Biochemist: Our starting design is a 90-residue minibinder against an SCP2 domain-containing protein from the Asgard group.

The target sequence is: MAEMDEVMEILEAQKAKYTNQKVAKFFKTWSKKLQYHFTDIDEYYVIELVKGEPKPIVKEKLENPDIMYSMSTDTFIEMNTGQLSGFKAYQRKLLKIKATMPEIMKLQKLDKL

The starting binder is: QKYVDNFDGFAADFIIPSIYRLREAEKLLGRKDPKAEAVIAMLQKVPSDAPNVEDILDEASDVGDELEMELTDAQLLEVDRYLMEKWIAL

Predicted starting complex, target first:
Amino acid sequence: MAEMDEVMEILEAQKAKYTNQKVAKFFKTWSKKLQYHFTDIDEYYVIELVKGEPKPIVKEKLENPDIMYSMSTDTFIEMNTGQLSGFKAYQRKLLKIKATMPEIMKLQKLDKL
Amino acid sequence: QKYVDNFDGFAADFIIPSIYRLREAEKLLGRKDPKAEAVIAMLQKVPSDAPNVEDILDEASDVGDELEMELTDAQLLEVDRYLMEKWIAL
């Protein structure tokens, strides 16, 4: 199985969280473009929300995304398989986030799922 | 585990926004919630380098979620806008 298959499976799972009834109410106020930059392969993927509804993931580099995550594919897998916390990844400079603090606080609701 | 240099900088940045969120939710509900007041008091006293700061922030997050579930969609938008305004003003 290719490592990118696992990366995309996890990214699709992240997208699906926005429709989970435990959190969907909180994201109704968001029309935003969230960009994932996988630094080891230099690829960009976008999850767009329109009033909380996620659109299909596109492979695209945006000049001005609303939110950007930057990390290696290995870090992405570790964070999403319980091997590495988001705090630890950020602390160790393995994860870079370009977002406001209120946005980060809201995104943390997805980690509870 | 090392707690000192890395945790202090990142986790502590959540303290003030967490207080703002809880206070705005209470204002919109028209009441002071005992669990929210207790966690606000802890947030106001916690040293930025304390080993338990993440636990306090997790409780603040859970209490805030409970309060926000009681809000209308319009009131939830007010919380979002308030937090963004406070963040930009900092």
């Amino acid at each position: 199985m290719a490592e990118m298959d696992e990366v995309m499976e996890i990214l699709e799972a992240q997208k699906a969280k926005y429709t989970n009834q435990k959190v969907a109410k909180f994201f109704k106020t968001w029309s935003k473009k969230l960009q994932y930059h996988f630094t080891d392969i230099d690829e960009y993927y976008v999850i767009e929300l329109v009033k909380g509804e996620p659109k299909p993931i596109v492979k695209e580099k945006l000049e001005n995304p609303d939110i950007m995550y930057s990390m290696s594919t290995d870090t992405f897998i570790e964070m999403n398989t319980g091997q590495l916390s988001g705090f630890k990844a950020y602390q160790r400079k393995l994860l870079k986030i370009k977002a406001t603090m209120p946005e980060i606080m809201k995104l943390q609701k997805l980690d509870k799922l | 585990q090392k707690y000192v240099d890395n945790f202090d900088g990142f986790a502590a940045d959540f303290i003030i926004p967490s207080i703002y969120r809880l206070r705005e939710a209470e204002k919109l509900l028209g009441r002071k919630d005992p669990k929210a007041e207790a966690v606000i008091a802890m947030l106001q006293k916690v040293p930025s380098d304390a080993p338990n700061v993440e636990d306090i922030l997790d409780e603040a997050s859970d209490v805030g979620d409970e309060l926000e579930m009681e809000l209308t969609d319009a009131q939830l938008l007010e919380v979002d806008r308030y937090l963004m305004e406070k963040w930009i003003a900092l």

How does it sit?

Structural biologist: The structures and outcomes I describe are a model's predictions, plausible but never checked by measurement. In binder helix 1, Phe10, Phe14 and Pro17 cover a hydrophobic target patch of Phe87, Tyr90, Met101, Ile104 and Met105. In helix 4, binder Trp87 lies across target Thr100, Met101 and Pro102. Acidic side chains along helices 3 and 4 pair with target lysines. Each round modifies the template, meaning the best design so far.

Biochemist: Binder Glu68 meets target Phe26 and Lys109, Asp73 pairs with target Lys28, and Leu83 touches target Pro102. If E68Y + D73W + L83Y were made, would binding suffer?

Structural biologist: Yes, predicted binding would suffer badly. No reliable bound arrangement emerges. Trading two salt bridges for bulky rings may be responsible, but the replacements cannot be judged separately.

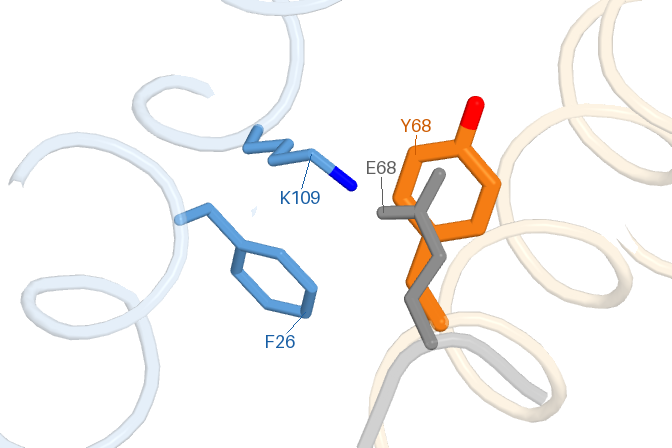
E68Y is shown near target Phe26 and Lys109, with the old side chain gray, the new one orange and target residues blue. Dashes in these pictures mark polar contacts in a single prediction; a bond that most other predictions lack is treated as absent in the text.

Biochemist: Binder Phe10 touches target Phe87 and Tyr90, Glu54 also touches that Phe87, and Asp80 bonds to target Thr29 and Lys106. True or false: F10S + E54S + D80N changes binding very little.

Structural biologist: False; predicted binding deteriorates sharply. Binder Ser54 gains hydrogen bonds to target Gln91, but Ser10 and Asn80 only graze the target. The new bonds probably cannot repay the loss of an aromatic ring and a salt bridge.

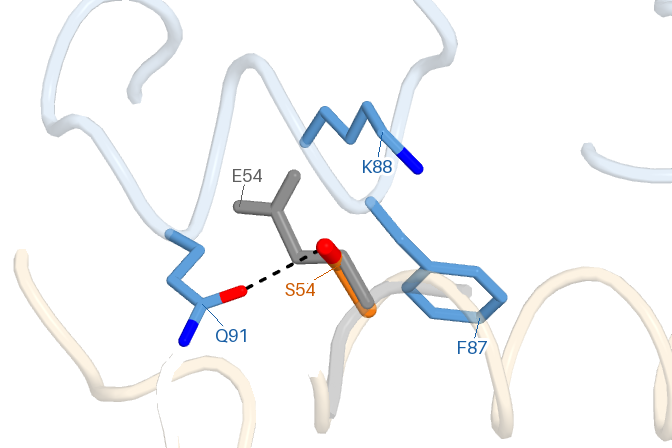
E54S is shown near target Phe87, Lys88 and Gln91, with the old binder laid onto the new pose.

Biochemist: Binder Lys2 has no lasting contact, Leu71's backbone bonds to target Lys25, and Asp80 holds target Thr29 and Lys106. Tell me whether K2E + L71W + D80P affects binding.

Structural biologist: It seems to: modelled binding weakens greatly. The binder cannot be placed with confidence. Proline removes the acid at position 80 and may also distort helix 4.

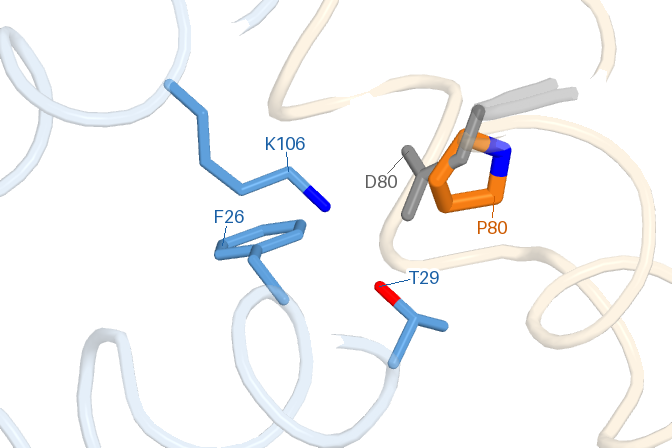
D80P is shown near target Phe26, Thr29 and Lys106, with the variant laid onto the earlier pose.

Biochemist: Suppose L71V alone were introduced, in the binder loop whose backbone bonds to target Lys25. What would happen?

Structural biologist: Binding would be expected to weaken. The hydrogen bond survives, so the contacts don't explain it. Perhaps valine, branching close to the backbone, suits this loop less well.

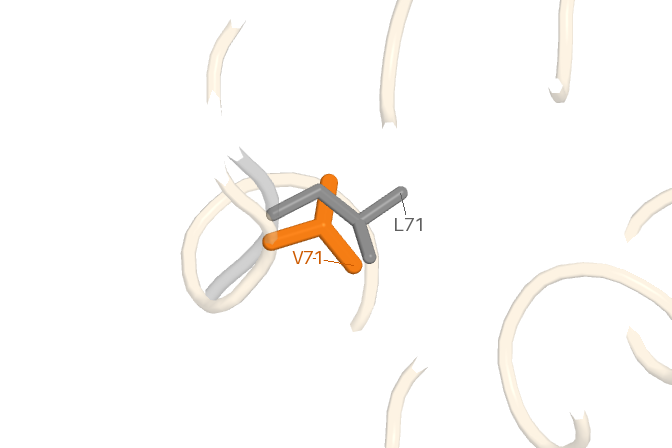
The binder's L71V replacement is shown in close-up.

Biochemist: Binder Asn6 has no steady partner, Phe10 meets target Phe87 and Tyr90, and Asp80 meets target Thr29 and Lys106. Would binding suffer with N6S + F10T + D80T?

Structural biologist: Yes, severely, according to the prediction. There is no dependable complex to inspect. As in the second round, binder Phe10 and Asp80 go together, suggesting that at least one matters.

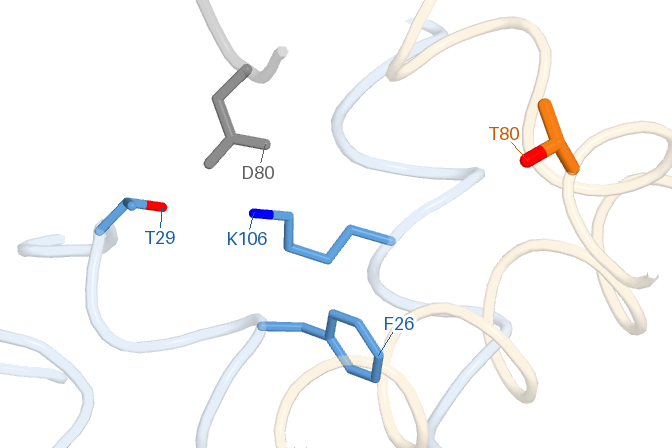
D80T is shown near target Phe26, Thr29 and Lys106, with the variant laid onto the earlier pose.

Biochemist: Binder Phe7 lacks a stable contact, while Phe14 rests against target Met101, Ile104, Met105 and Gln108. True or false: F7W + F14V changes binding very little.

Structural biologist: True, as modelled, so the template stays. Binder Trp7 reaches target Tyr90, while the smaller Val14 keeps only target Met101. A gain and a loss may cancel.

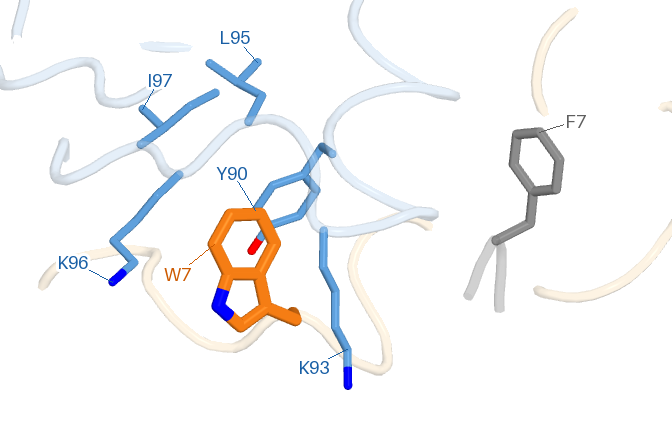
F7W is shown near target Tyr90, Lys93 and Ile97, with the old binder laid onto the new pose.

Biochemist: Binder Ala11 grazes target Phe87, Ser61 hydrogen-bonds to target Lys112, and Leu83 touches target Pro102. Does A11N + S61N + L83Y affect binding?

Structural biologist: It seems to: predicted binding is much weaker. Binder Asn61 switches to target Gln108, while Asn11 and Tyr83 keep their predecessors' partners. Binder Met69 also loses its packing against target Lys25. The larger side chains may shift how the helices sit.

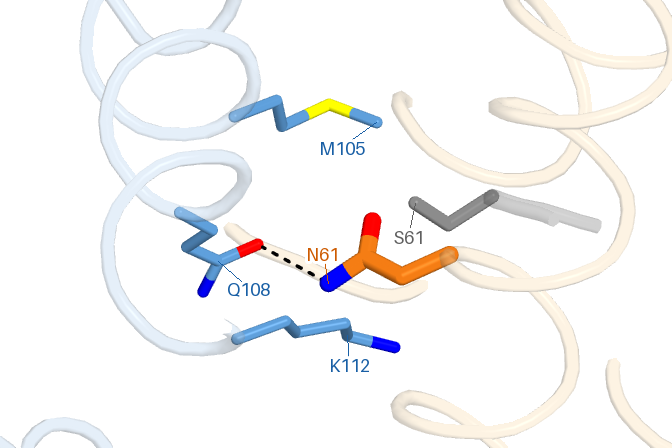
S61N is shown near target Met105, Gln108 and Lys112.

Biochemist: Binder Glu54 leans on target Phe87, and binder Trp87 spans target Thr100, Met101 and Pro102. Suppose E54Y + W87F were introduced. What then?

Structural biologist: Computed binding would weaken greatly. Binder Tyr54 still meets target Phe87, but the smaller ring at binder position 87 keeps only target Pro102. Losing tryptophan's broad face is a plausible cause, though the tyrosine may contribute.

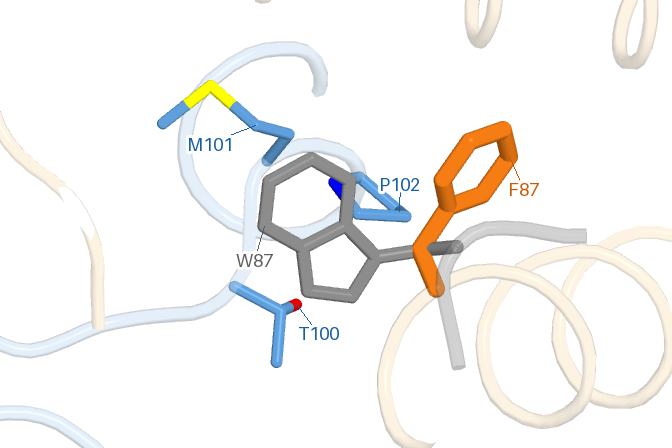
W87F is shown near target Thr100, Met101 and Pro102.

Biochemist: Binder Phe7 has no regular partner, and Phe10 lies against target Phe87 and Tyr90. If F7P + F10Y were made, would binding suffer?

Structural biologist: No, predicted binding would actually improve, and this becomes the template. Binder Pro7 nestles against target Tyr90 and Lys93, while Tyr10 keeps both aromatic partners. Proline often suits the start of a helix, and its compact ring may fit this surface, though neither replacement is tried alone.

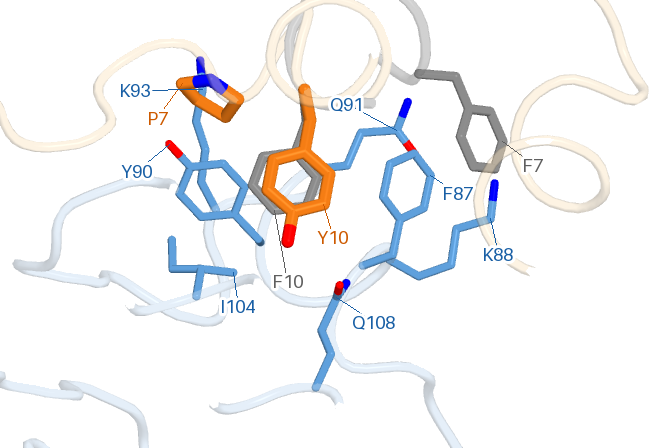
F7P + F10Y is shown near target Phe87, Tyr90 and Lys93.

Biochemist: Now binder Tyr10 touches target Phe87 and Tyr90, Phe14 covers the patch around target Met101, and Asp58 has no steady contact. True or false: Y10F + F14M + D58N changes binding very little.

Structural biologist: False; modelled binding improves, and all three enter the template. The restored Phe10 adds target Met101 and Ile104 to its partners. Binder Met14 touches target Phe87, Met101 and Met105, while Ala11 settles against that Phe87 and Asn58 skims it. Flexible methionine may let the neighbouring ring sit deeper, but the credit belongs to the set.

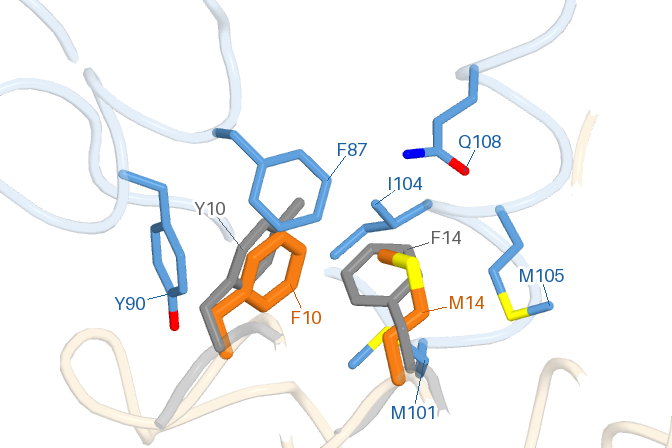
Y10F + F14M is shown near target Phe87, Tyr90, Met101, Ile104 and Met105.

Biochemist: Binder Arg21 touches target Met105 near the like-charged Lys109, and binder Met69 lies on target Lys25 and Phe26. Tell me whether R21M + M69W affects binding.

Structural biologist: It doesn't appear to in the prediction, and neither is kept. Binder Trp69 preserves the old contacts, while Met21 hardly reaches target Met105. Lost packing may offset any relief of charge repulsion.

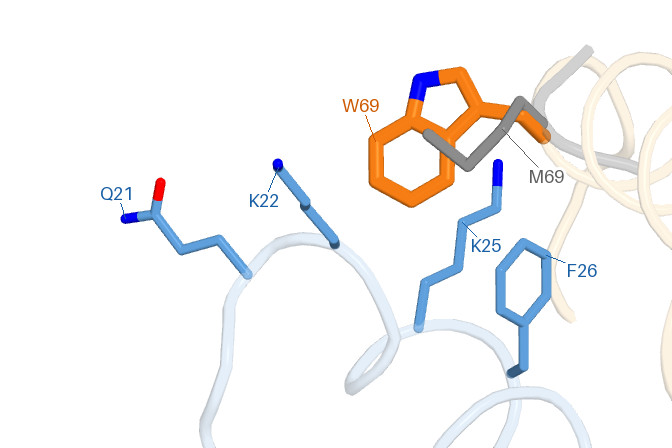
M69W is shown near target Lys22, Lys25 and Phe26.

Biochemist: Binder loop residues Asp5 and Asn6 brush target Tyr90, and Ser61 hydrogen-bonds to target Lys112. What would happen with D5M + N6W + S61Q?

Structural biologist: Predicted binding would fall steeply. Binder Met5 makes a backbone hydrogen bond to target Tyr90, and Trp6 reaches target Leu95. However, Gln61 merely rests against target Lys112, which loses its salt bridge to binder Asp65, and binder Ala11 and Met14 leave target Phe87. The added bulk may unseat the binder.

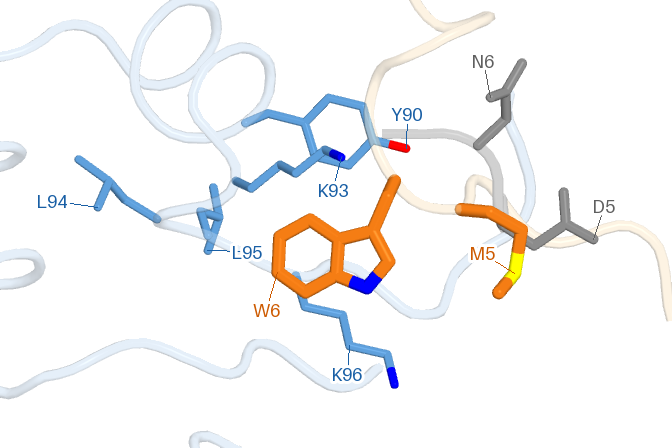
D5M + N6W is shown near target Tyr90 and Leu95, with the old binder laid onto the new pose.

Biochemist: Binder Asp8 skims target Gln91 and Lys93, while Glu68 touches target Phe26 and pairs with target Lys109. Would binding suffer with D8E + E68M?

Structural biologist: No, it is expected to hold steady, leaving the template unchanged. The longer Glu8 forms a salt bridge with target Lys93, and Met68 keeps only target Phe26. One ion pair may substitute for another.

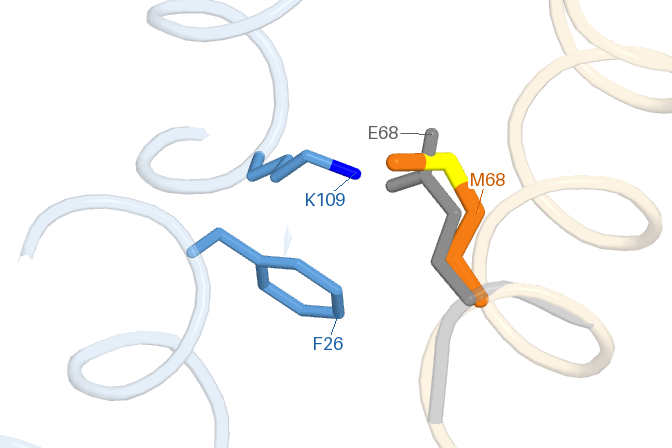
E68M is shown near target Phe26 and Lys109.

Biochemist: Binder Tyr3 lies against target Lys98 and Ala99, and Asp65 bridges target Lys109 and Lys112. True or false: Y3H + D65H changes binding very little.

Structural biologist: True, by prediction, so neither is carried forward. Binder His3 keeps the same partners, and His65 touches target Phe26 and hydrogen-bonds to target Lys109. Those contacts may compensate for the lost salt bridges and for binder Ser61 letting go of target Lys112.

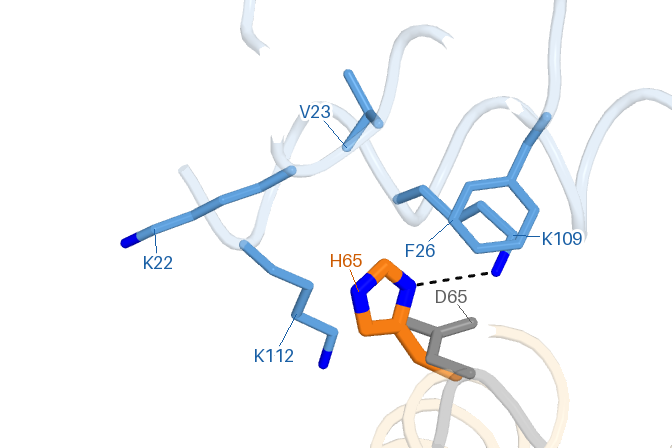
D65H is shown near target Phe26, Lys109 and Lys112.

Biochemist: Binder Asp8 brushes target Gln91 and Lys93, Met69 meets target Lys25 and Phe26, and Leu77 meets target Thr29. Does D8E + M69E + L77K affect binding?

Structural biologist: Not noticeably, as computed, and the template stands. Binder Glu69 gains a salt bridge to target Lys25, while Leu71 loses its backbone bond to that lysine, possibly an even trade. Binder Lys77 still touches target Thr29. This time Glu8 only grazes target Lys93, so that pairing looks unreliable.

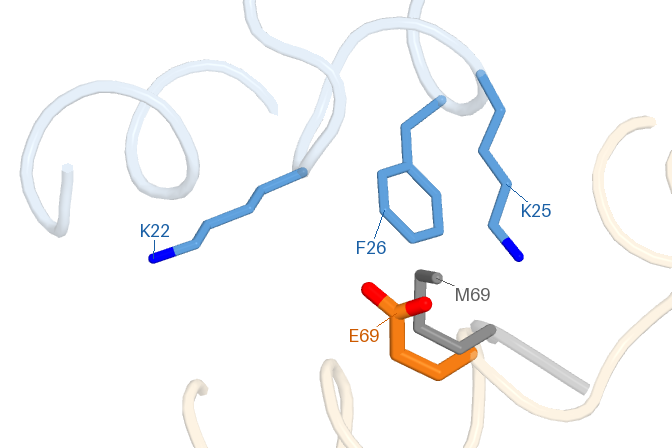
M69E is shown near target Lys22, Lys25 and Phe26.

Biochemist: Binder Pro17, within helix 1, touches target Met101 and Met105. Suppose P17M were introduced. What would happen?

Structural biologist: Predicted binding would improve, making this the template. Binder Met17 keeps both methionines and adds target Pro102. Binder Val4 gains target Ile97, although Met14 gives up target Phe87 and Met105. Methionine probably helps by reaching further across the hydrophobic patch and by restoring the backbone amide hydrogen that a regular helix needs.

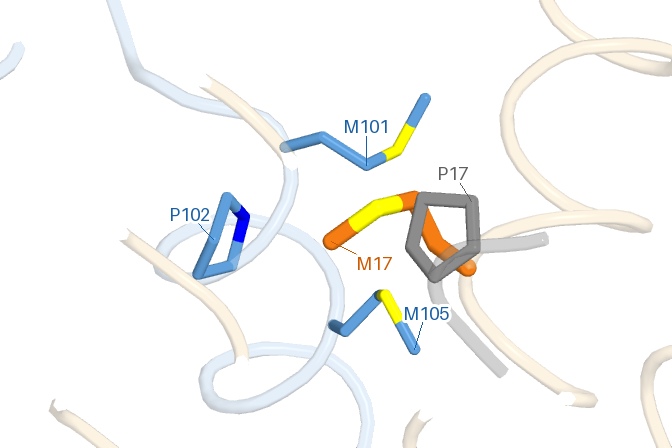
P17M is shown near target Met101, Pro102 and Met105.

Biochemist: Which design ranks best overall?

Structural biologist: The one carrying F7P + F14M + P17M + D58N, with Phe10 as at the start. Its interface is modelled with confidence, and it is predicted to bind far better than the starting design.

Its sequence is: QKYVDNPDGFAADMIIMSIYRLREAEKLLGRKDPKAEAVIAMLQKVPSDAPNVEDILNEASDVGDELEMELTDAQLLEVDRYLMEKWIAL

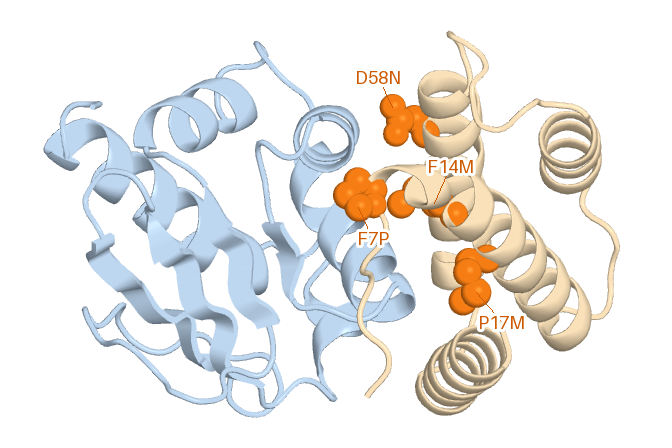
The final complex is shown with the target pale blue, the binder pale orange and the side chains that differ from the start as orange spheres.

Biochemist: So what does this target want from a binder?

Structural biologist: The predictions favor a nonpolar face on helix 1: compact Pro7 beside target Tyr90, aromatic Phe10 against target Phe87 and Tyr90, and flexible Met14 and Met17 around target Met101. Of these, only Met17 shows its benefit in isolation. On helix 4, they favor broad Trp87 over target Thr100 through Pro102, and acidic Asp80 facing target Lys106.

Binder positions 21, 65, 68, 69 and 77 look more forgiving, and some salt bridges to the target's lysines can apparently be traded for other contacts. The predictions argue against valine at binder position 71. Less certainly, because these replacements come in groups, they also argue against small polar residues at 10, larger side chains at 61, tyrosine at 83, and giving up Glu54, Asp80 or Trp87.